A tryptophan on a surface loop, with a phenylalanine close by on either side, marked the site on our target, a cysteine-rich CPCC domain-containing protein from Deinococcus. The binder was a 124-residue nanobody, numbered here sequentially along its chain. All structures and binding effects below came from prediction, and none from experiment.

Target: MTEEEKRACRVCGLLDPPPYFPYGEDGFSWDFDICDCCGVMHGYEDITVEGARAYRQQWLAAGGVWQHPSSQPPPEQWDLQQQLSHIPTPFK

Starting nanobody: QVQLQESGGGLVQAGDSLRLSCAASGRTVSDIPMGWFRQAPGKEREFVAGINRGDGNTHYADFVKGRFTISRDNVKNTVYLQMNSLKPEDTAVYYCAAYDPPGDYDEFYVDQYWGQGTQVTVSS

Here is the predicted structure of the unmutated complex.
Amino acid sequence: MTEEEKRACRVCGLLDPPPYFPYGEDGFSWDFDICDCCGVMHGYEDITVEGARAYRQQWLAAGGVWQHPSSQPPPEQWDLQQQLSHIPTPFK
Amino acid sequence: QVQLQESGGGLVQAGDSLRLSCAASGRTVSDIPMGWFRQAPGKEREFVAGINRGDGNTHYADFVKGRFTISRDNVKNTVYLQMNSLKPEDTAVYYCAAYDPPGDYDEFYVDQYWGQGTQVTVSS
């Protein structure tokens, strides 16, 4: 796994500032924290490809809205499609 | 294949303590991430506590607020949830979960295992 793949939310592609790895350095030591953008809990639905895709489909169908802006506001020039490009390929 | 069996649930009064146990077989509890979840009637299942493989770092839901502690005993191959200062809103079925990643880190797939659950009921 690349460093960007380790940093990326597997649902929405959010990259928090380093050294945060939502799934740990090995990709299998998740922290059960809530993604501020899509709302998924890291280590629950997003630990399987099928689960990550299903959560993403429901989140996008609801408008792809940033879920927790009070915890972390979206960047001023937030681009949903560019963020989605950060999702590791197996999870796309 | 990982098998999980919870025990230690019961009926208690507000302010009481309980310790839940999750006996595991098929894998050593220090080699896999494990956690506790709960589900109250009519509600979605929610995270309570988790413990990482290897280093044993622990994580807790915000509602826990220091009242619960997750731990493991590698000799008994068991994960515990010590629940102190129980409140009626803690009433739920508590599930133990384990996550068994493949031996090849190039794969992103992981198998997920659940116990059958143990009921905790806290009366006011």
């Amino acid at each position: 796994m690349t460093e960007e793949e380790k940093r990326a939310c597997r649902v929405c592609g959010l990259l928090d500032p380093p050294p945060y790895f939502p799934y740990g350095e090995d990709g299998f030591s998740w922290d059960f924290d809530i993604c501020d953008c899509c709302g998924v809990m890291h280590g629950y639905e997003d630990i399987t490809v099928e689960g990550a895709r299903a959560y993403r489909q429901q989140w996008l169908a609801a408008g792809g809205v940033w879920q927790h802006p009070s915890s972390q506001p979206p960047p001023e020039q937030w681009d949903l499609q560019q963020q989605l490009s950060h999702i590791p390929t197996p999870f796309k | 294949q990982v098998q999980l069996q919870e025990s230690g649930g019961g009926l208690v009064q507000a302010g009481d303590s309980l310790r839940l146990s999750c006996a595991a077989s098929g894998r050593t509890v220090s080699d896999i991430p494990m956690g506790w979840f709960r589900q109250a009637p009519g509600k979605e299942r929610e995270f309570v506590a988790g413990i990482n493989r290897g280093d044993g770092n622990t994580h807790y839901a915000d509602f826990v607020k220091g009242r619960f502690t997750i731990s493991r005993d590698n000799v008994k191959n068991t994960v515990y949830l010590q629940m102190n200062s129980l409140k009626p809103e803690d009433t739920a079925v508590y599930y133990c979960a384990a996550y068994d990643p493949p031996g090849d880190y190039d794969e992103f797939y992981v198998d997920q295992y659940w116990g059958q659950g143990t009921q905790v009921t806290v009366s006011s």

That tryptophan, the target's W30, lay against the nanobody's P33, Y99 and V110. Nearby, CDR3 covered the target's F28 and I47, CDR2 ran along the stretch from D26 to F32, and framework aromatics met F32, M41 and Y44. Every edit was made in the nanobody, on the running best.

The first mutant carried F108L, in CDR3, and was predicted to bind about as tightly as the starting design. The phenylalanine had rested on the target's M1, R10, P90 and F91, and leucine kept all but R10. A smaller hydrophobic side chain apparently served this patch equally well, and the edit was not kept.

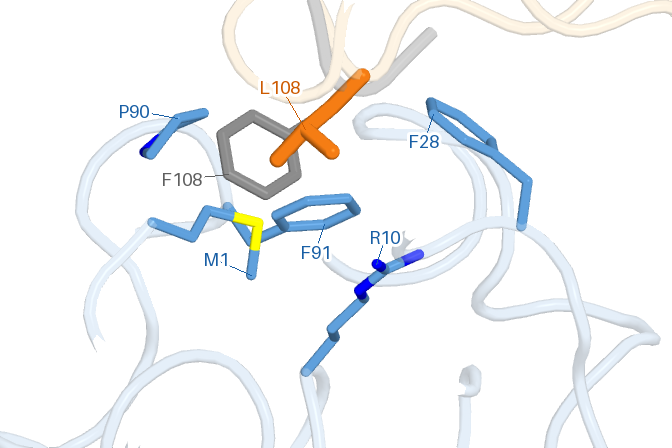
F108L beside the target's M1, R10, P90 and F91, with the old side chain gray, the new one orange and target residues blue. Throughout, dashed lines are the polar contacts of just the one model drawn; only those that persist from model to model count as bonds in the text.

With E107L, next door, the nanobody was expected to bind less strongly. The glutamate had only grazed the target's F28, yet the mutant could not be placed on the target with confidence. So faint a contact did not explain the loss.

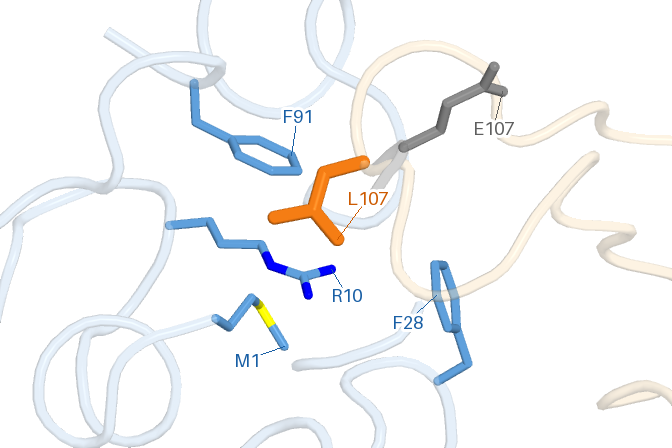
E107L with the target's M1, R10, F28 and F91.

V110M, also in CDR3, was a predicted setback. Valine had sat against the target's W30 and I47, whereas methionine left no reliable model of the complex. A compact, branched side chain probably fitted there better than a long, flexible one.

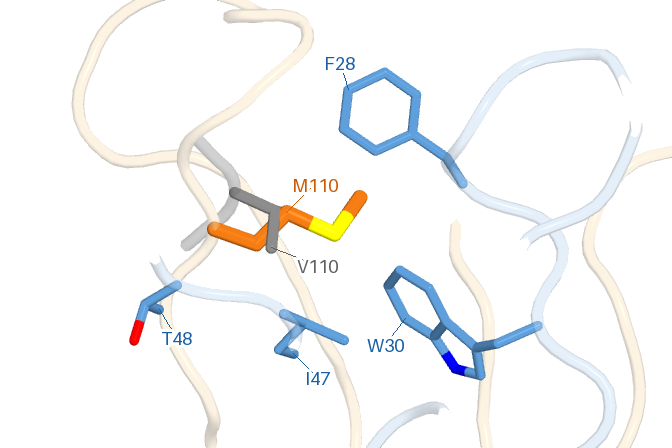
V110M with the target's F28, W30, I47 and T48.

The computed affinity with F108I roughly equalled that of the running best. Like leucine, isoleucine held the target's M1, P90 and F91 and let go of R10, while the nanobody's V110 slipped off W30. Again the ring seemed dispensable, but F108 stayed.

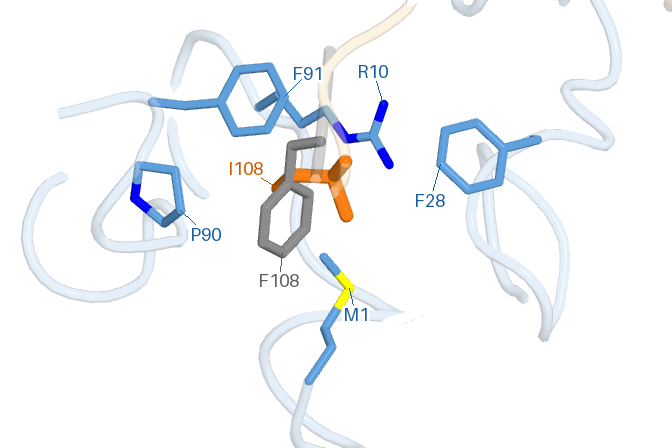
F108I with the target's M1, R10, P90 and F91.

Next came Y109F, which gave a binder modelled as about as tight as the running best. Either ring leaned on V49, in a target helix, so the hydroxyl seemed to add little. The tyrosine was retained.

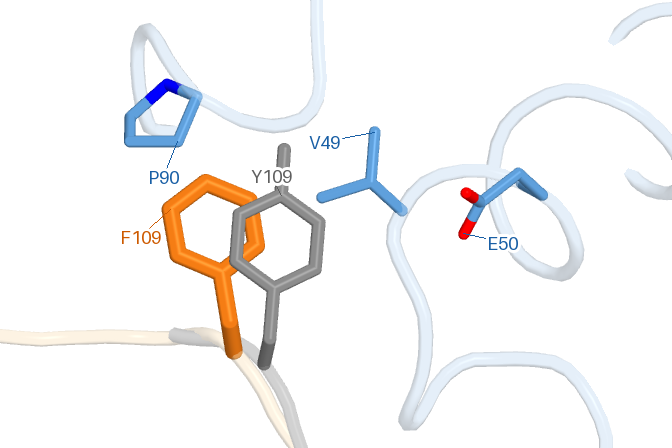
Y109F with the target's V49, E50 and P90.

Edited by Y99W, the nanobody was predicted to bind more strongly, and this became the running best. The CDR3 tryptophan met the same target residues as the tyrosine, W30, F32 and I47, while the nanobody's F108 gained a contact with E5. The larger ring plausibly filled this hydrophobic hollow more completely.

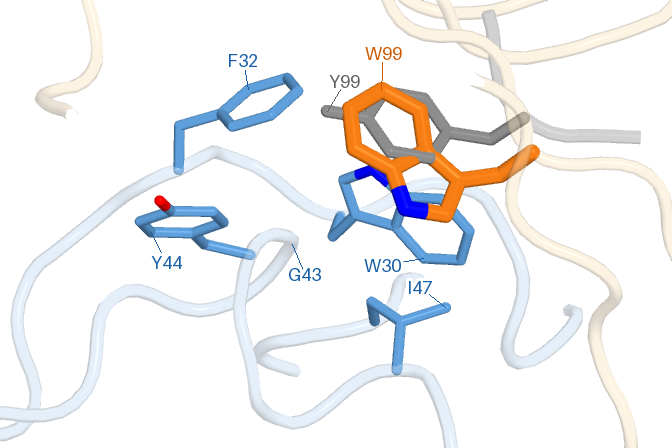
Y99W with the target's W30, F32, G43, Y44 and I47.

N52Q and H59Y in CDR2, with Q112L in CDR3, amounted to a neutral change in the prediction. Q52 reached the target's S29 and hydrogen-bonded to the W30 backbone. Y59 still lay on D31 and F32 but lacked the histidine's bond to the D31 backbone, and L112 found no lasting partner. Elsewhere, W99 gained a bond to the target's G43 backbone, while E107 left M1 and F108 left E5. Gains and losses may have cancelled, and the set was dropped.

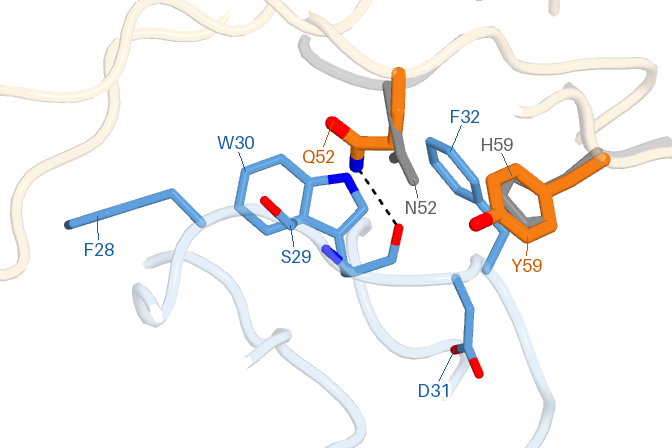
H59Y and N52Q with the target's S29, W30, D31 and F32.

The predicted affinity with M34P in CDR1, plus G50F and N52V in CDR2, trailed the running best by a wide margin. The original residues had only brushed the target around S29, W30 and F32, and the mutant had no trustworthy placement. Proline might have distorted the fold, or phenylalanine overfilled the glycine's space, but the edits could not be separated.

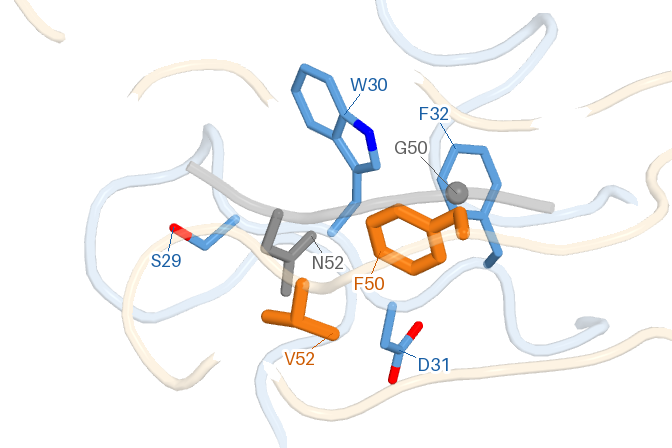
N52V and G50F with the target's S29, W30, D31 and F32.

Then came F108Y, Y109D and Q112L together, a predicted tighter binder, and all were carried forward. Y108 hydrogen-bonded to the backbone of the target's M1, which the nanobody's E107 released, and lay against M1, F28, P90 and F91. Y109 had only skimmed F28 in the running best, whereas D109 touched V49 and bonded to its backbone. L112 made no persistent contact. The new hydrogen bonds were attractive explanations, though this mutant alone could not apportion credit.

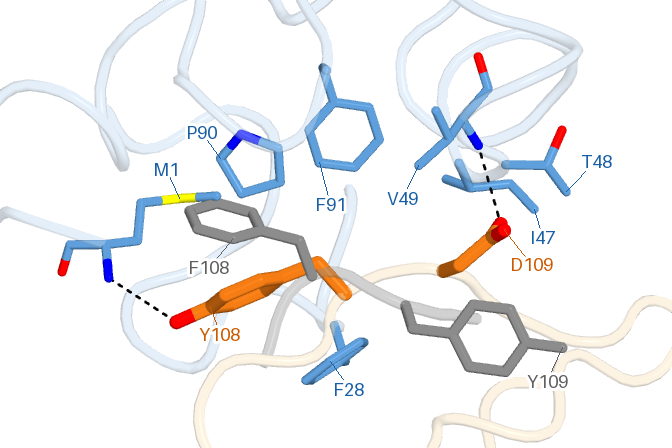
F108Y and Y109D with the target's M1, F28, V49, P90 and F91.

With the reversion D109Y, the nanobody was expected to bind far less strongly. Tyrosine still touched the target's V49 but made no bond to its backbone, and the nanobody's P102 came off F28. In this background the aspartate mattered, probably because a short carboxylate is well suited to accepting a backbone hydrogen bond.

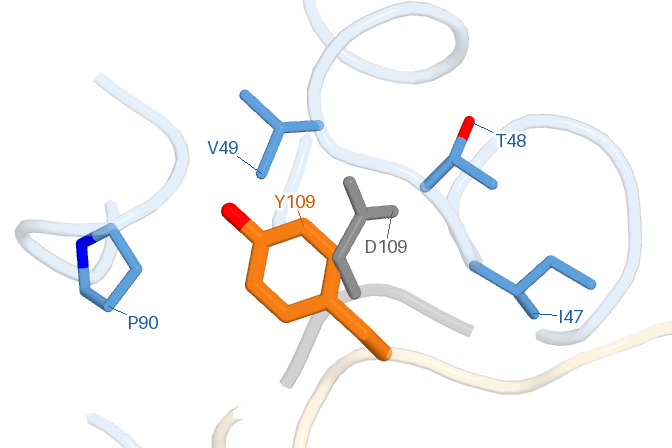
D109Y with the target's I47, T48, V49 and P90.

N52K, R53S and V110I together were a large predicted setback. K52 stayed on the target's S29, and I110 kept F28, W30 and I47 while adding a main-chain bond to I47. L112 gained Y44 and I47 as D109 lost its packing on V49. S53, however, gave up the arginine's salt bridge to D26 and its contact with F28, which made it the likeliest culprit, though not an isolated one.

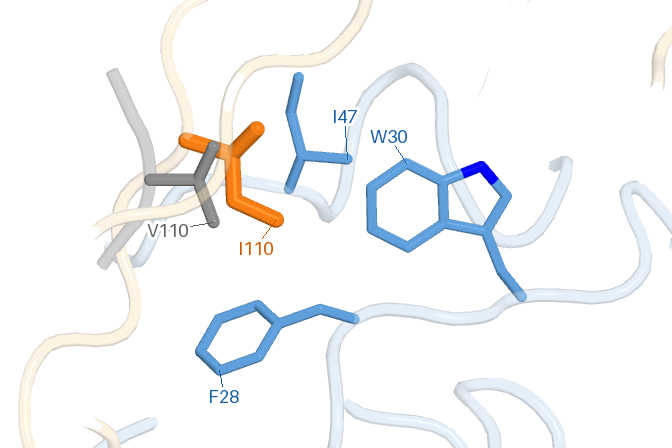
V110I with the target's F28, W30 and I47.

The computed affinity with G50D fell far below that of the running best. This CDR2 glycine had lain just within reach of the target's F32, and with aspartate no dependable complex emerged. Taken with the earlier mutant containing G50F, this suggested little room for a side chain, and burying a charge would add to the cost.

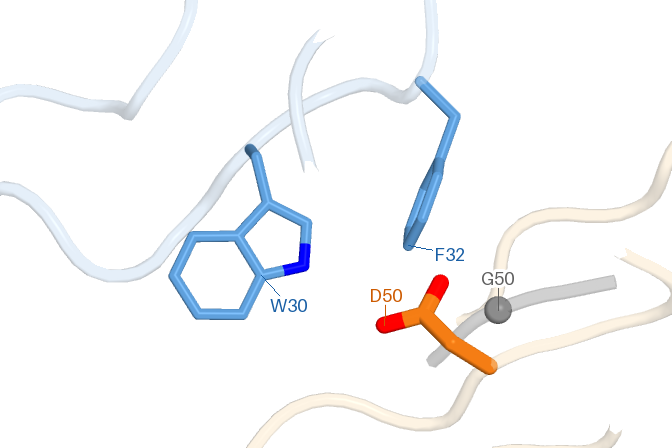
G50D with the target's W30 and F32.

The next mutant combined N52I, P101S and Y108F, and was modelled as a much looser binder. It replaced residues that had touched the target's S29 and F28 and removed the hydroxyl available to bond with M1. Its position on the target was too uncertain to show which loss counted most.

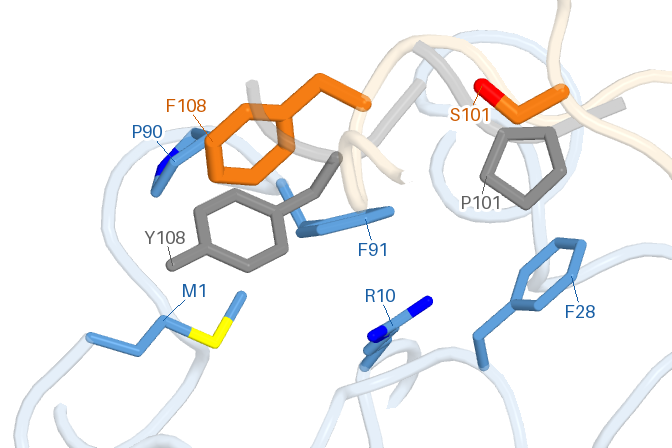
Y108F and P101S with the target's M1, F28, P90 and F91.

Given P33I, W99R and P102K, the nanobody was predicted to bind far more weakly. P33 had covered the target's W30, P102 had covered F28, and W99 had filled the hollow while bonding to the G43 backbone. No convincing arrangement remained. Positive charges on this hydrophobic surface were a plausible cause, as was the loss of the prolines' rigidity.

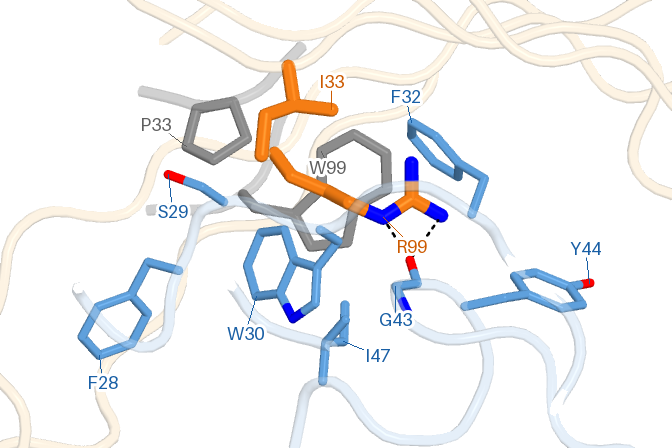
W99R and P33I with the target's F28, W30, F32, G43 and I47.

H59T was a severe setback in the prediction. Threonine kept both the bond to the target's D31 backbone and the packing on D31 and F32, and L112 even gained I47, so the contacts did not account for it. Since tyrosine had been tolerated within a combined mutant, a ring here may cover the surface better.

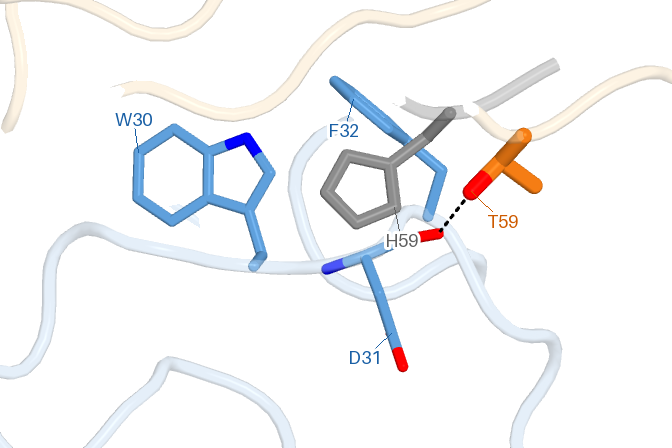
H59T with the target's W30, D31 and F32.

The expected affinity with D109S trailed that of the running best. Serine kept neither the packing on the target's V49 nor the bond to its backbone. Being small and polar was apparently not enough, and the aspartate's reach or charge seemed to be needed.

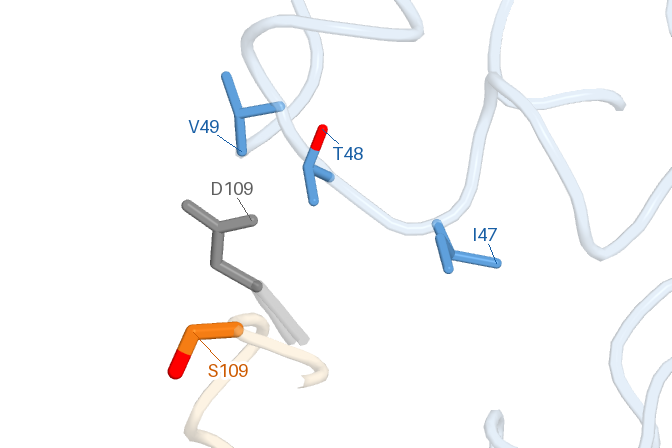
D109S with the target's I47, T48 and V49.

R53L came next and gave a looser binder in the model. Leucine abandoned the target's D26 and F28 and only grazed S29. L112 picked up Y44 and I47, while D109 lost its packing on V49. This lone edit supported the idea that the arginine's salt bridge was worth keeping.

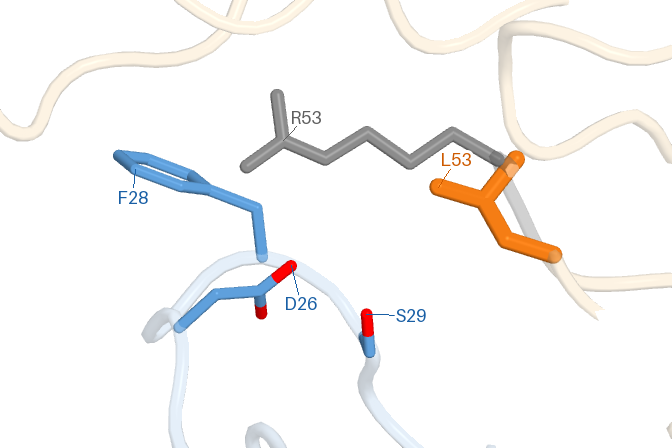
R53L with the target's D26, F28 and S29.

With N52Q alone, the nanobody was predicted to bind more strongly, and the edit was kept. Glutamine held the target's S29 and added a hydrogen bond to the W30 backbone, presumably thanks to its extra methylene. L112 settled onto Y44 and I47, and D109 lost its packing on V49, though both shifts had also occurred in poorer mutants. H59Y may have masked this benefit earlier, but that background differed too.

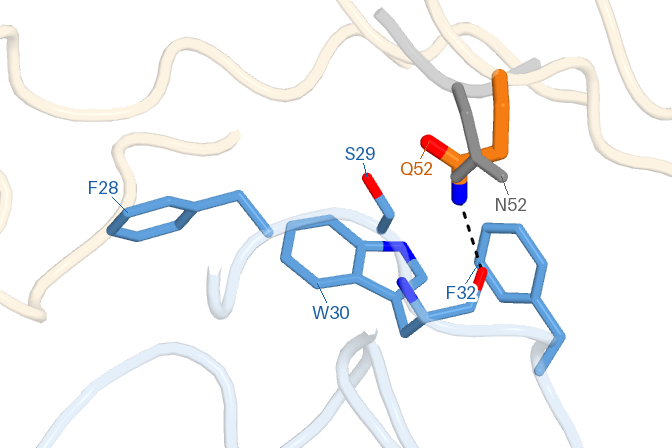
N52Q with the target's F28, S29, W30 and F32.

P102D, in CDR3, was a major predicted setback. Proline had lain against the target's F28, and aspartate found no stable partner. D109 also lost T48 and its bond to V49, and V110 lost a main-chain bond to I47. The proline probably both covered the aromatic ring and held the loop in shape.

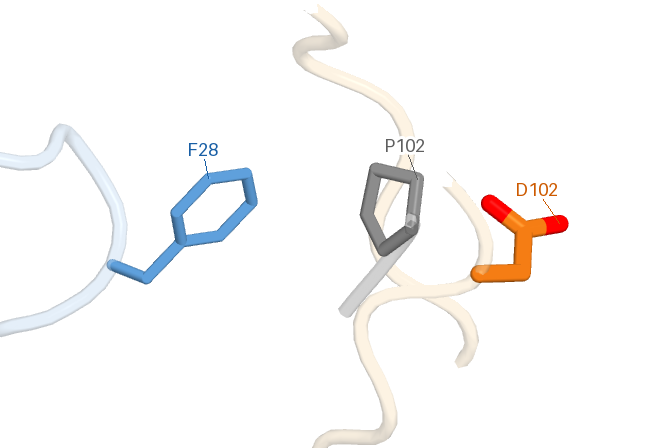
P102D with the target's F28.

The best design overall therefore carried N52Q, Y99W, F108Y, Y109D and Q112L. It was predicted to bind far better than the start, with moderate confidence in the modelled interface.

Final nanobody: QVQLQESGGGLVQAGDSLRLSCAASGRTVSDIPMGWFRQAPGKEREFVAGIQRGDGNTHYADFVKGRFTISRDNVKNTVYLQMNSLKPEDTAVYYCAAWDPPGDYDEYDVDLYWGQGTQVTVSS

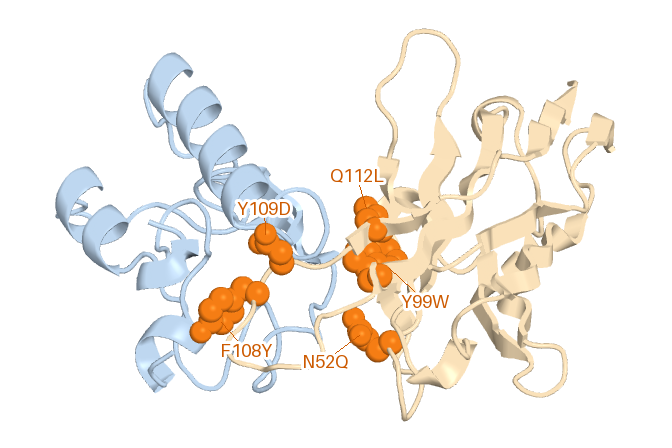
The whole final complex, with the target pale blue, the nanobody pale orange and side chains that differ from the start as orange spheres.

What the predictions favored was a close hydrophobic fit over the target's F28, W30, F32 and I47, supplied by a large aromatic at nanobody position 99, a compact valine at 110 and prolines at 33, 101 and 102. Of those prolines, only P102 was tested alone. Framework F37, F47 and W114 covered the target's F32, M41 and Y44 but were never varied.

Around that core, the predictions favored polar groups with the right reach: glutamine at 52 for the target's W30 backbone, arginine at 53 for D26, histidine at 59 for D31 and F32, and aspartate at 109 for the V49 backbone. Position 108 accepted several hydrophobic side chains against M1, P90 and F91, and the separate worth of Y108 and L112 remained unsettled. The changes to avoid were a side chain at G50, charge against the aromatic patch, methionine at 110, threonine at 59, leucine at 107, and giving up R53 or D109.